Q: The target is a chorismate mutase from a flowering plant: MFLYPAGASINMNNNIRSLYFEKLLPLFIVGGDDGNYVPTVQSDLASLQSLSRRIHYGRFVAEVKYRDAPQDYEPAIRAKDRNALMKLLTSESVEEMVKRRVEKKAMVFGQNVTLGDDNDNRPRYKIDPLVISRIYGEWVIPLTKIVQVEYLLRRLD

The starting design is a 67-residue minibinder: QKKKYFSEEEEKEILKELLKVLKKNKKNGLISQSFENSKVLQKIQNPPDPEDPEDQYIIKFQKLIEQ

Folding the sequences together gives this model.
Amino acid sequence: MFLYPAGASINMNNNIRSLYFEKLLPLFIVGGDDGNYVPTVQSDLASLQSLSRRIHYGRFVAEVKYRDAPQDYEPAIRAKDRNALMKLLTSESVEEMVKRRVEKKAMVFGQNVTLGDDNDNRPRYKIDPLVISRIYGEWVIPLTKIVQVEYLLRRLD
Amino acid sequence: QKKKYFSEEEEKEILKELLKVLKKNKKNGLISQSFENSKVLQKIQNPPDPEDPEDQYIIKFQKLIEQ
């Protein structure tokens, strides 16, 4: 087993639940009532599971980063310096590439395949790709970095 | 490896909260398009994307545990 057992105590679920209800869900809701409560609740639950899984993958990311360059992290780990670890794990250019990549994927998965002809009166059901990018930049990326910091702090225990 | 990240007890609490939000949105005339938006979010996150620089670490980790 390649994850260290001390990492098992890292649990961001309360933060993820609060994020979903306070920030994400209002961004996903648009006008009109389609009456599909049960499939919607099931999909929301699956999204929360997917978000938690993705954010907690930060433990795996931190393990790989540590193995690639242990000497880069060890002084900050031994000093228990969360700010130094966060700085080591932050790259503006990498984080911008992640945001751009998820925006592109949101355009692909949410794309209306009908050409932009105004004769189509059907409601549109696609998510704004910039909303997905914002969700990642403001919440997903910061939370998974917190998981990485907390994992590294426990890595040498 | 594929255990639920939110427990069954947590899911029950979340379900109650989701139903409250849906009932409030219905009273306000808002729709529950979260079904489609939730599906898009799930697809963005799975499987790990080799073009995503953070997912490259996840893919590397998967290779490490296979050895």

Where do they meet?

A: Along a largely helical surface. The binder's opening loop and first helix lie against the target's N13 to F21 and V41 to S52. Its second helix runs past F28, S47 and F109, and its third past F60 to D68. All structures and binding effects here come from calculation, not experiment. Each mutant is compared with the template, the best design so far. Substituted residues are the binder's, and the partners they touch are the target's.

Q: What do L22Y and L64E do? L22, in the first helix, rests on target Y37 and V41, while L64 only grazes the target.

A: Predicted binding is improved, and this mutant becomes the template. Y22 keeps both partners, adds I29, T40 and D44, and hydrogen-bonds to D44. E64 has no lasting contact. The tyrosine's greater reach and its hydroxyl are the likelier cause, though neither substitution appears alone.

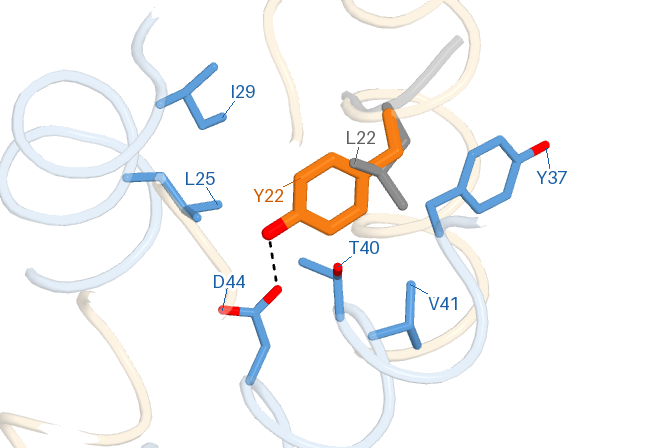
L22Y among target I29, Y37, T40, V41 and D44, with the old side chain gray, the new one orange and target residues blue. Throughout, dashed lines are the polar contacts of just the one model drawn; the text follows the consensus of the predictions, so the two can differ.

Q: And E17K with L30M? E17 pairs with target R17 and leans on F21, and loop residue L30 skims I29 to G32.

A: Predicted binding is essentially unchanged, so the template stays. K17 keeps F21 but loses the salt bridge, and M30 settles against I29. Either that bridge matters little or the methionine compensates.

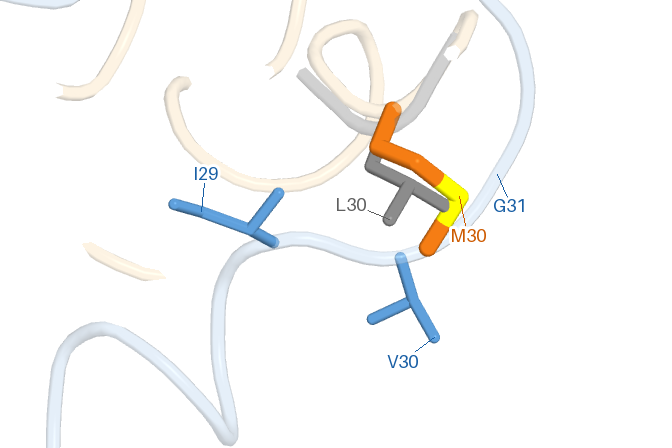
L30M beside target I29, V30 and G31.

Q: L15 touches target V41, and V40, in the second helix, touches F109 and I127. What about L15I with V40T?

A: This also leaves predicted binding unchanged, and neither is kept. I15 adds L45, while T40 retains both partners and hydrogen-bonds to the F109 backbone. Similar size and shape probably make both easy to accommodate.

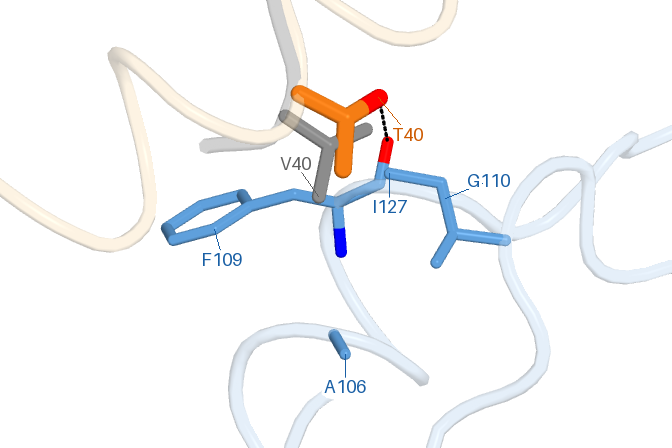
V40T near target A106, F109, G110 and I127.

Q: Y5 lies on target S52, R53 and H56, its backbone bonded to N13 and Q49. E54, in the third helix, pairs with K65 and touches V94 and V98. How do Y5F and E54A fare?

A: Predicted binding is reduced. F5 keeps the tyrosine's contacts, whereas A54 loses the salt bridge and most of its packing. That is the visible loss, but the missing tyrosine hydroxyl could also matter.

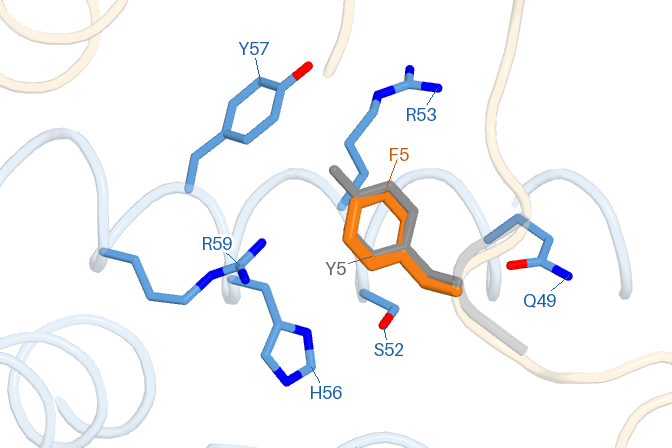
Y5F near target Q49, S52, R53 and H56.

Q: What of Q45L and I65E? Q45 ends the second helix, hydrogen-bonding to target S50 and touching L51 and R54. I65 just brushes M1.

A: The pair improves predicted binding and is carried forward. L45 nestles against S50, L51 and R54, with a backbone hydrogen bond to R54. E65 still only brushes M1, but neighbouring binder E64 gains a backbone bond to it. Leucine may suit the partly nonpolar patch better than an amide, although either substitution could contribute.

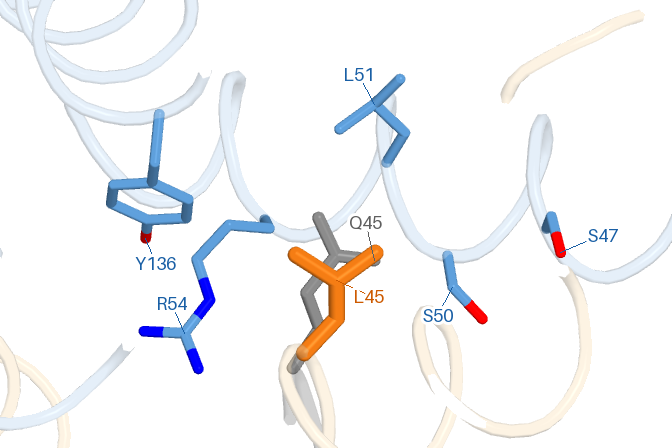
Q45L among target S47, S50, L51, R54 and Y136.

Q: L30 now rests on target V30 and G31, and F35 on P39, T40 and S43. What happens with L30G and F35L?

A: Predicted binding is improved, making this the template. G30 forms backbone hydrogen bonds with G31 and D33, L35 keeps P39 and T40, and binder I31 gains a backbone bond to T40. Less bulk, together with glycine's flexibility, may let the binder's backbone fit the target loop more closely.

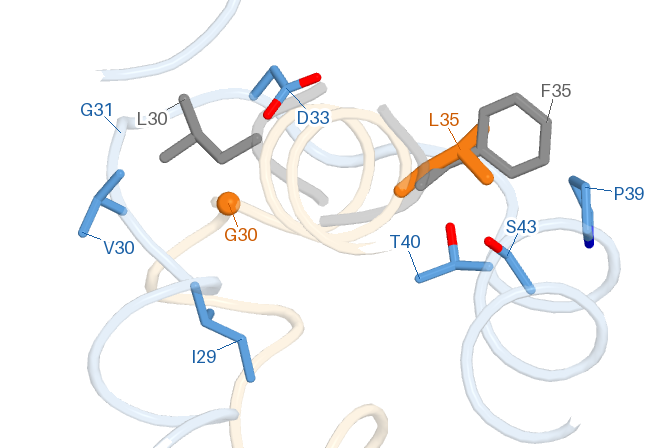
L30G and F35L near target G31, D33, P39 and T40, with the old binder overlaid on the new pose.

Q: F6 sits among target N13, I16, R17, L48, Q49 and S52. F61, in the third helix, covers M1, F2, L3, F60, E63 and V64. What about F6Y with F61M?

A: They reduce predicted binding. Y6 gains backbone partners for hydrogen bonding at N13 and R17 but leaves I16, and M61 loses M1 through L3. Both changes give up nonpolar packing, which plausibly outweighs the new bonds.

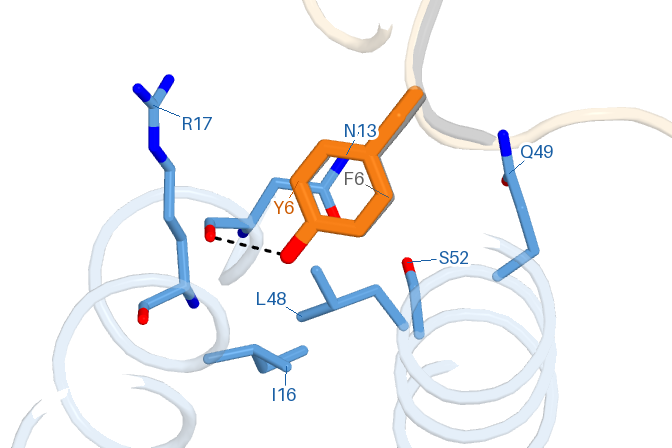
F6Y among target N13, I16, R17, L48, Q49 and S52.

Q: And K4L with F61K? K4 hardly reaches target Q49, while F61 spans the patch around F2 and F60.

A: Here predicted binding is sharply reduced. L4 remains peripheral, and K61 retains only F60. The likely cause is replacing a broad ring with a charged chain on a mostly hydrophobic surface.

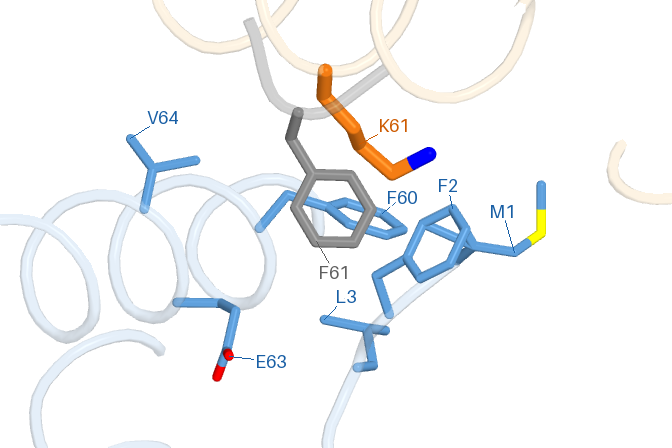
F61K near target M1, F2, L3, F60, E63 and V64.

Q: L18, in the first helix, touches target F21, V41, D44 and L45. L41, in the second, touches F28 and L51. How do L18R and L41Y do?

A: Predicted binding is greatly reduced. R18 forms a salt bridge with D44 but leaves V41 and L45. Y41 trades L51 for L24, S47 and I132, and binder Y22 loses some packing. Larger, more polar groups seem to fit these nonpolar sites poorly, though their shares cannot be separated.

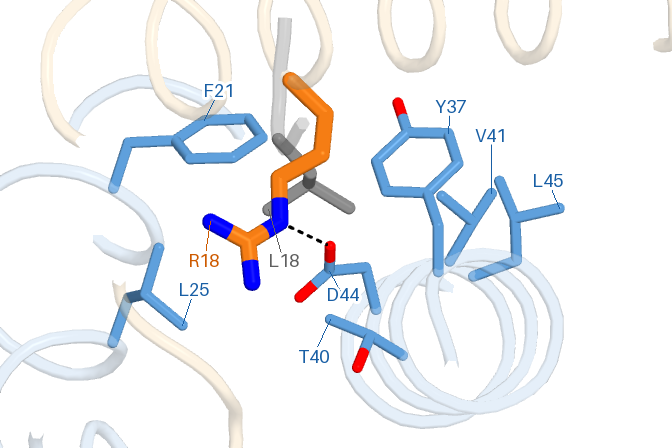
L18R among target F21, L25, V41, D44 and L45.

Q: What about Y5R and E11S? Y5 lies along target S52 and R53, and E11 touches L45 and hydrogen-bonds to Q49.

A: On balance, predicted binding is unchanged, and the template stands. R5 keeps the backbone bonds and adds hydrogen bonds to S52 and H56, but approaches the like-charged R59. S11 loses the Q49 bond. Gains and losses may cancel.

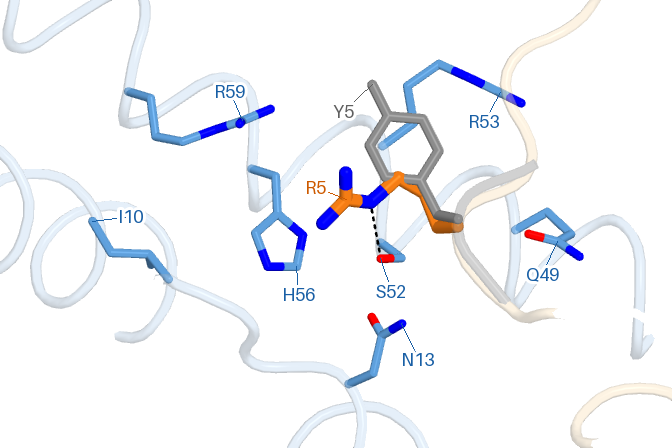
Y5R near target N13, Q49, S52, R53, H56 and R59.

Q: Suppose Y5F comes with L18F, where Y5 meets target S52 and R53, and L18 meets F21, V41, D44 and L45?

A: The mutant has reduced predicted binding. F5 adds H56 and F18 adds Y20 and L25, so their contacts do not explain it. Both Y5F mutants decline while the Y5R mutant holds, hinting that position 5 prefers a polar tip, but the ring at 18 could also disturb the fit.

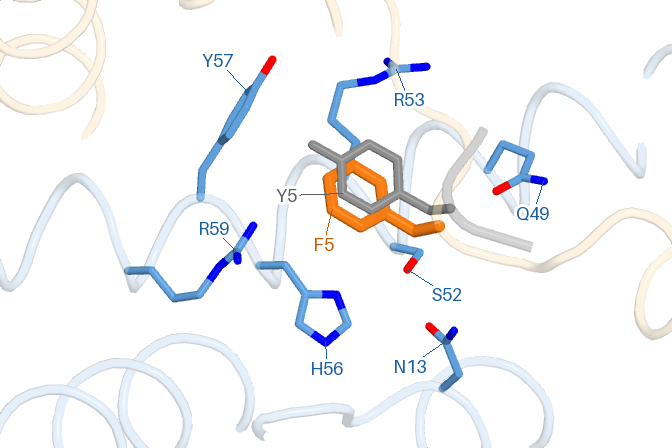
Y5F beside target N13, Q49, S52, R53 and H56.

Q: G30 bonds to the backbone of target G31 and D33. Q42, in the second helix, hydrogen-bonds to S43 and S47 and touches A46. What do G30S and Q42H bring?

A: A reduction in predicted binding. S30 bonds to G31 and G32 instead, and H42 exchanges the glutamine's network for a bond to S50. A rigid ring probably cannot reproduce the amide's geometry, and the shifted loop may add to the cost.

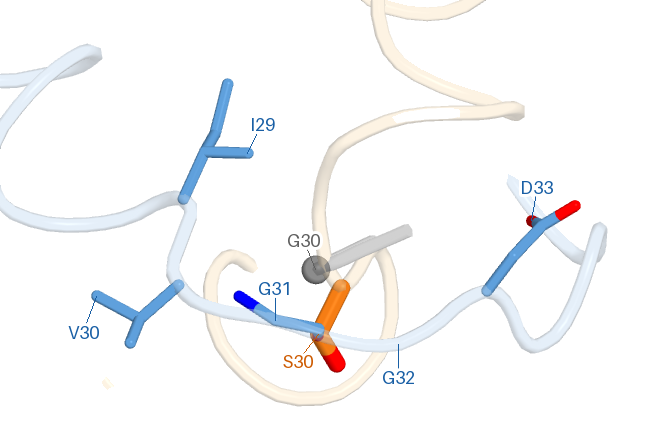
G30S beside target V30, G31, G32 and D33.

Q: How about F6D and E51W? F6 fills the site between target I16 and L48, and loop residue E51 pairs with R101.

A: Predicted binding is reduced. D6 makes no persistent contact, and W51 lies against R101 without a salt bridge. A short, charged side chain presumably cannot replace the ring's packing, and the lost ion pair may matter too.

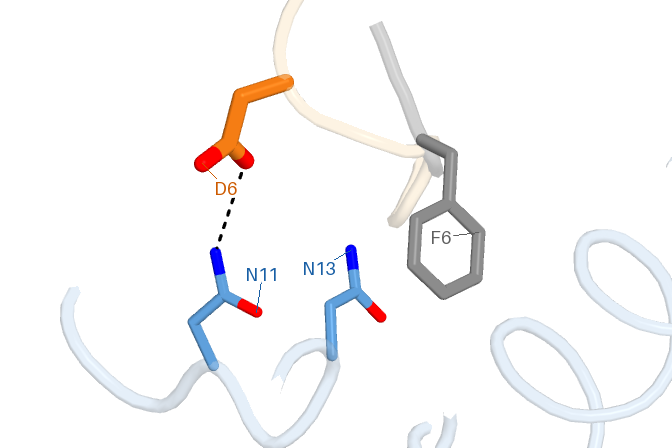
F6D near target N11 and N13, with the old binder overlaid on the new pose.

Q: E36 touches target K126, and the binder's Y57, in the third helix, covers V61, V64 and K65. What follows from E36D and Y57P?

A: With these, predicted binding is reduced. D36 meets V113 instead, and P57 loses K65. Proline offers less surface and lacks the backbone NH that a helix needs, so it may also distort the third helix.

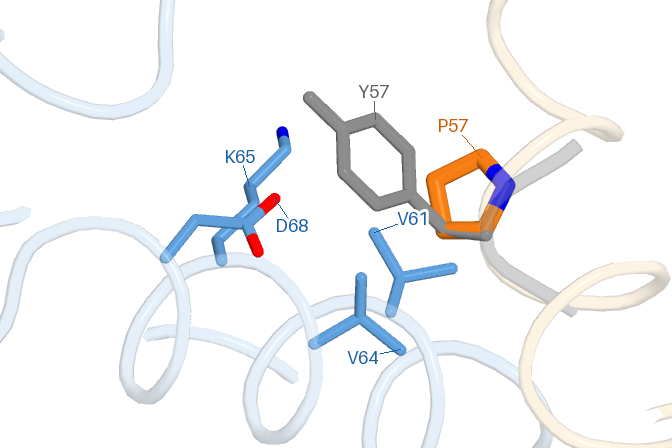
Y57P near target V61, V64, K65 and D68.

Q: And Y57S with E17Q, given Y57's hold on target V61, V64 and K65, and E17's salt bridge to R17?

A: These too reduce predicted binding. Q17 keeps a hydrogen bond to R17, while S57 loses K65. Since the E17K mutant tolerates losing that bridge, the missing tyrosine ring is the stronger suspect.

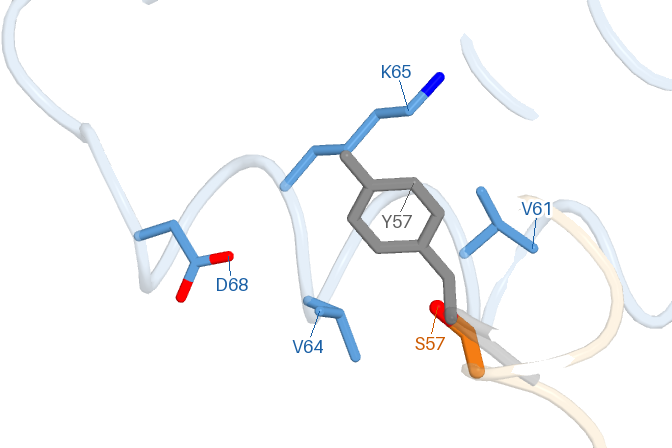
Y57S near target V61, V64, K65 and D68.

Q: N25 touches target I29, and F61 bridges M1 to L3 with F60, E63 and V64. What about N25Q and F61L?

A: Predicted binding is reduced by a wide margin. Q25 still touches I29, but L61 loses F2, L3 and E63, and binder E64 releases M1. Every mutant replacing F61 declines, suggesting that this patch needs the ring's breadth as well as its hydrophobicity.

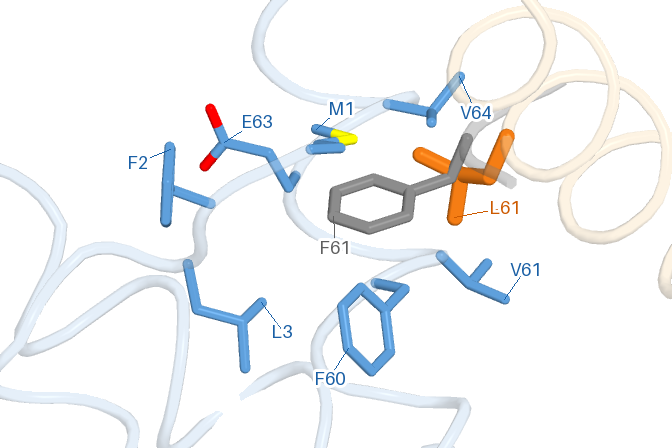
F61L near target M1, F2, L3, F60, E63 and V64.

Q: Loop residue N46 hydrogen-bonds to target S50, and E54 pairs with K65. How do N46Q and E54T compare?

A: Predicted binding is about unchanged, and neither is adopted. Both interactions vanish, and the new side chains only skim the target. The K65 bridge therefore looks dispensable, which weakens it as an explanation for the Y5F and E54A result.

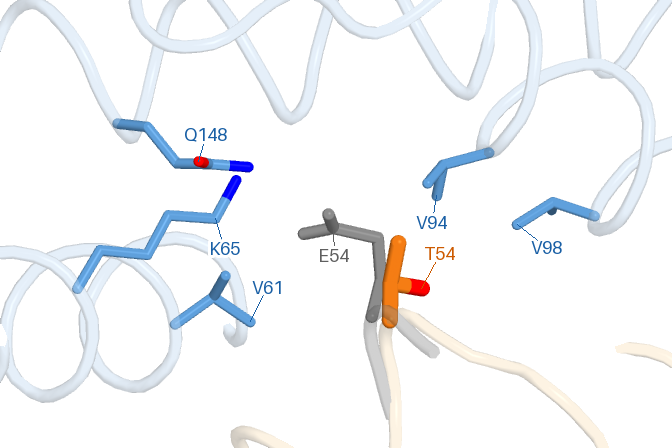
E54T near target V61, K65, V94 and V98.

Q: What about E11P and E54R, with E11 on target L45 and Q49, and E54 paired with K65?

A: The result is reduced predicted binding. P11 loses the Q49 bond, and R54 finds a salt bridge with E95 but sits near the positive K65. Mutants with serine at 11 or threonine at 54 hold steady, so helix strain from proline or charge repulsion is likelier than the lost bonds.

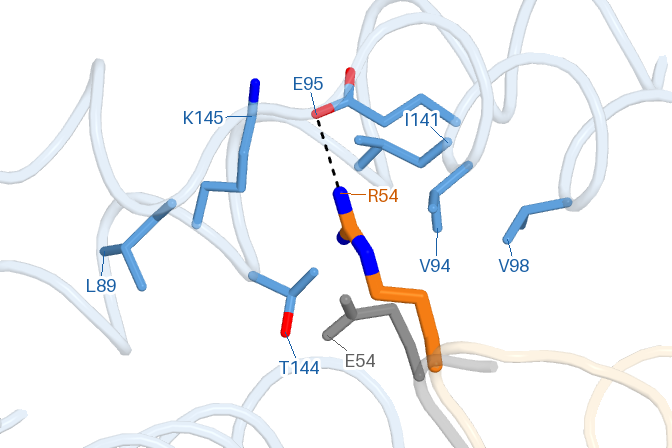
E54R near target V94, E95 and V98.

Q: Which design is best overall?

A: The one carrying L22Y, L30G, F35L, Q45L, L64E and I65E. Its modelled interface is confident, and its predicted binding is greatly improved over the start: QKKKYFSEEEEKEILKELLKVYKKNKKNGGISQSLENSKVLQKILNPPDPEDPEDQYIIKFQKEEEQ

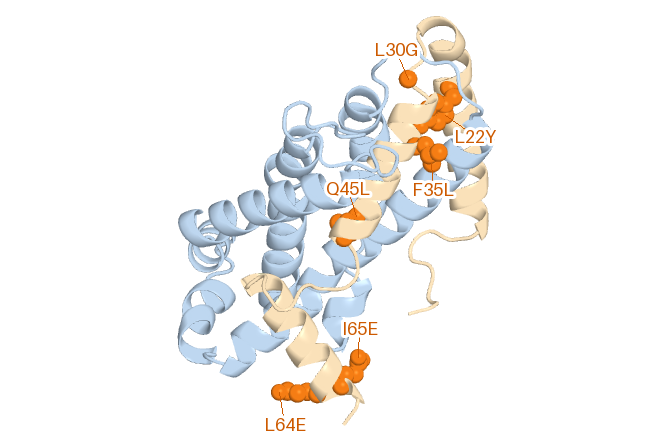
The final complex, with the target pale blue, the binder pale orange and side chains that differ from the start as orange spheres.

Q: So what does this target want from a binder?

A: Allowing that substitutions always come in pairs, the predictions favor aromatic rings at binder positions 6, 57 and especially 61, against the target's I16 and L48, its V61 to K65 stretch, and its F2 and F60 patch. They favor leucines at 18, 41 and 45 on the nonpolar surfaces around target F21, F28 and L51, and tyrosine at 22 reaching D44. Glycine at 30 with leucine at 35 suits the target's G31 to T40 region, and glutamine at 42 suits S43 and S47.

The salt bridges from binder 17 and 54 appear more negotiable. The predictions argue against charges on hydrophobic patches, smaller replacements for the aromatic anchors, prolines within helices and, tentatively, phenylalanine at position 5.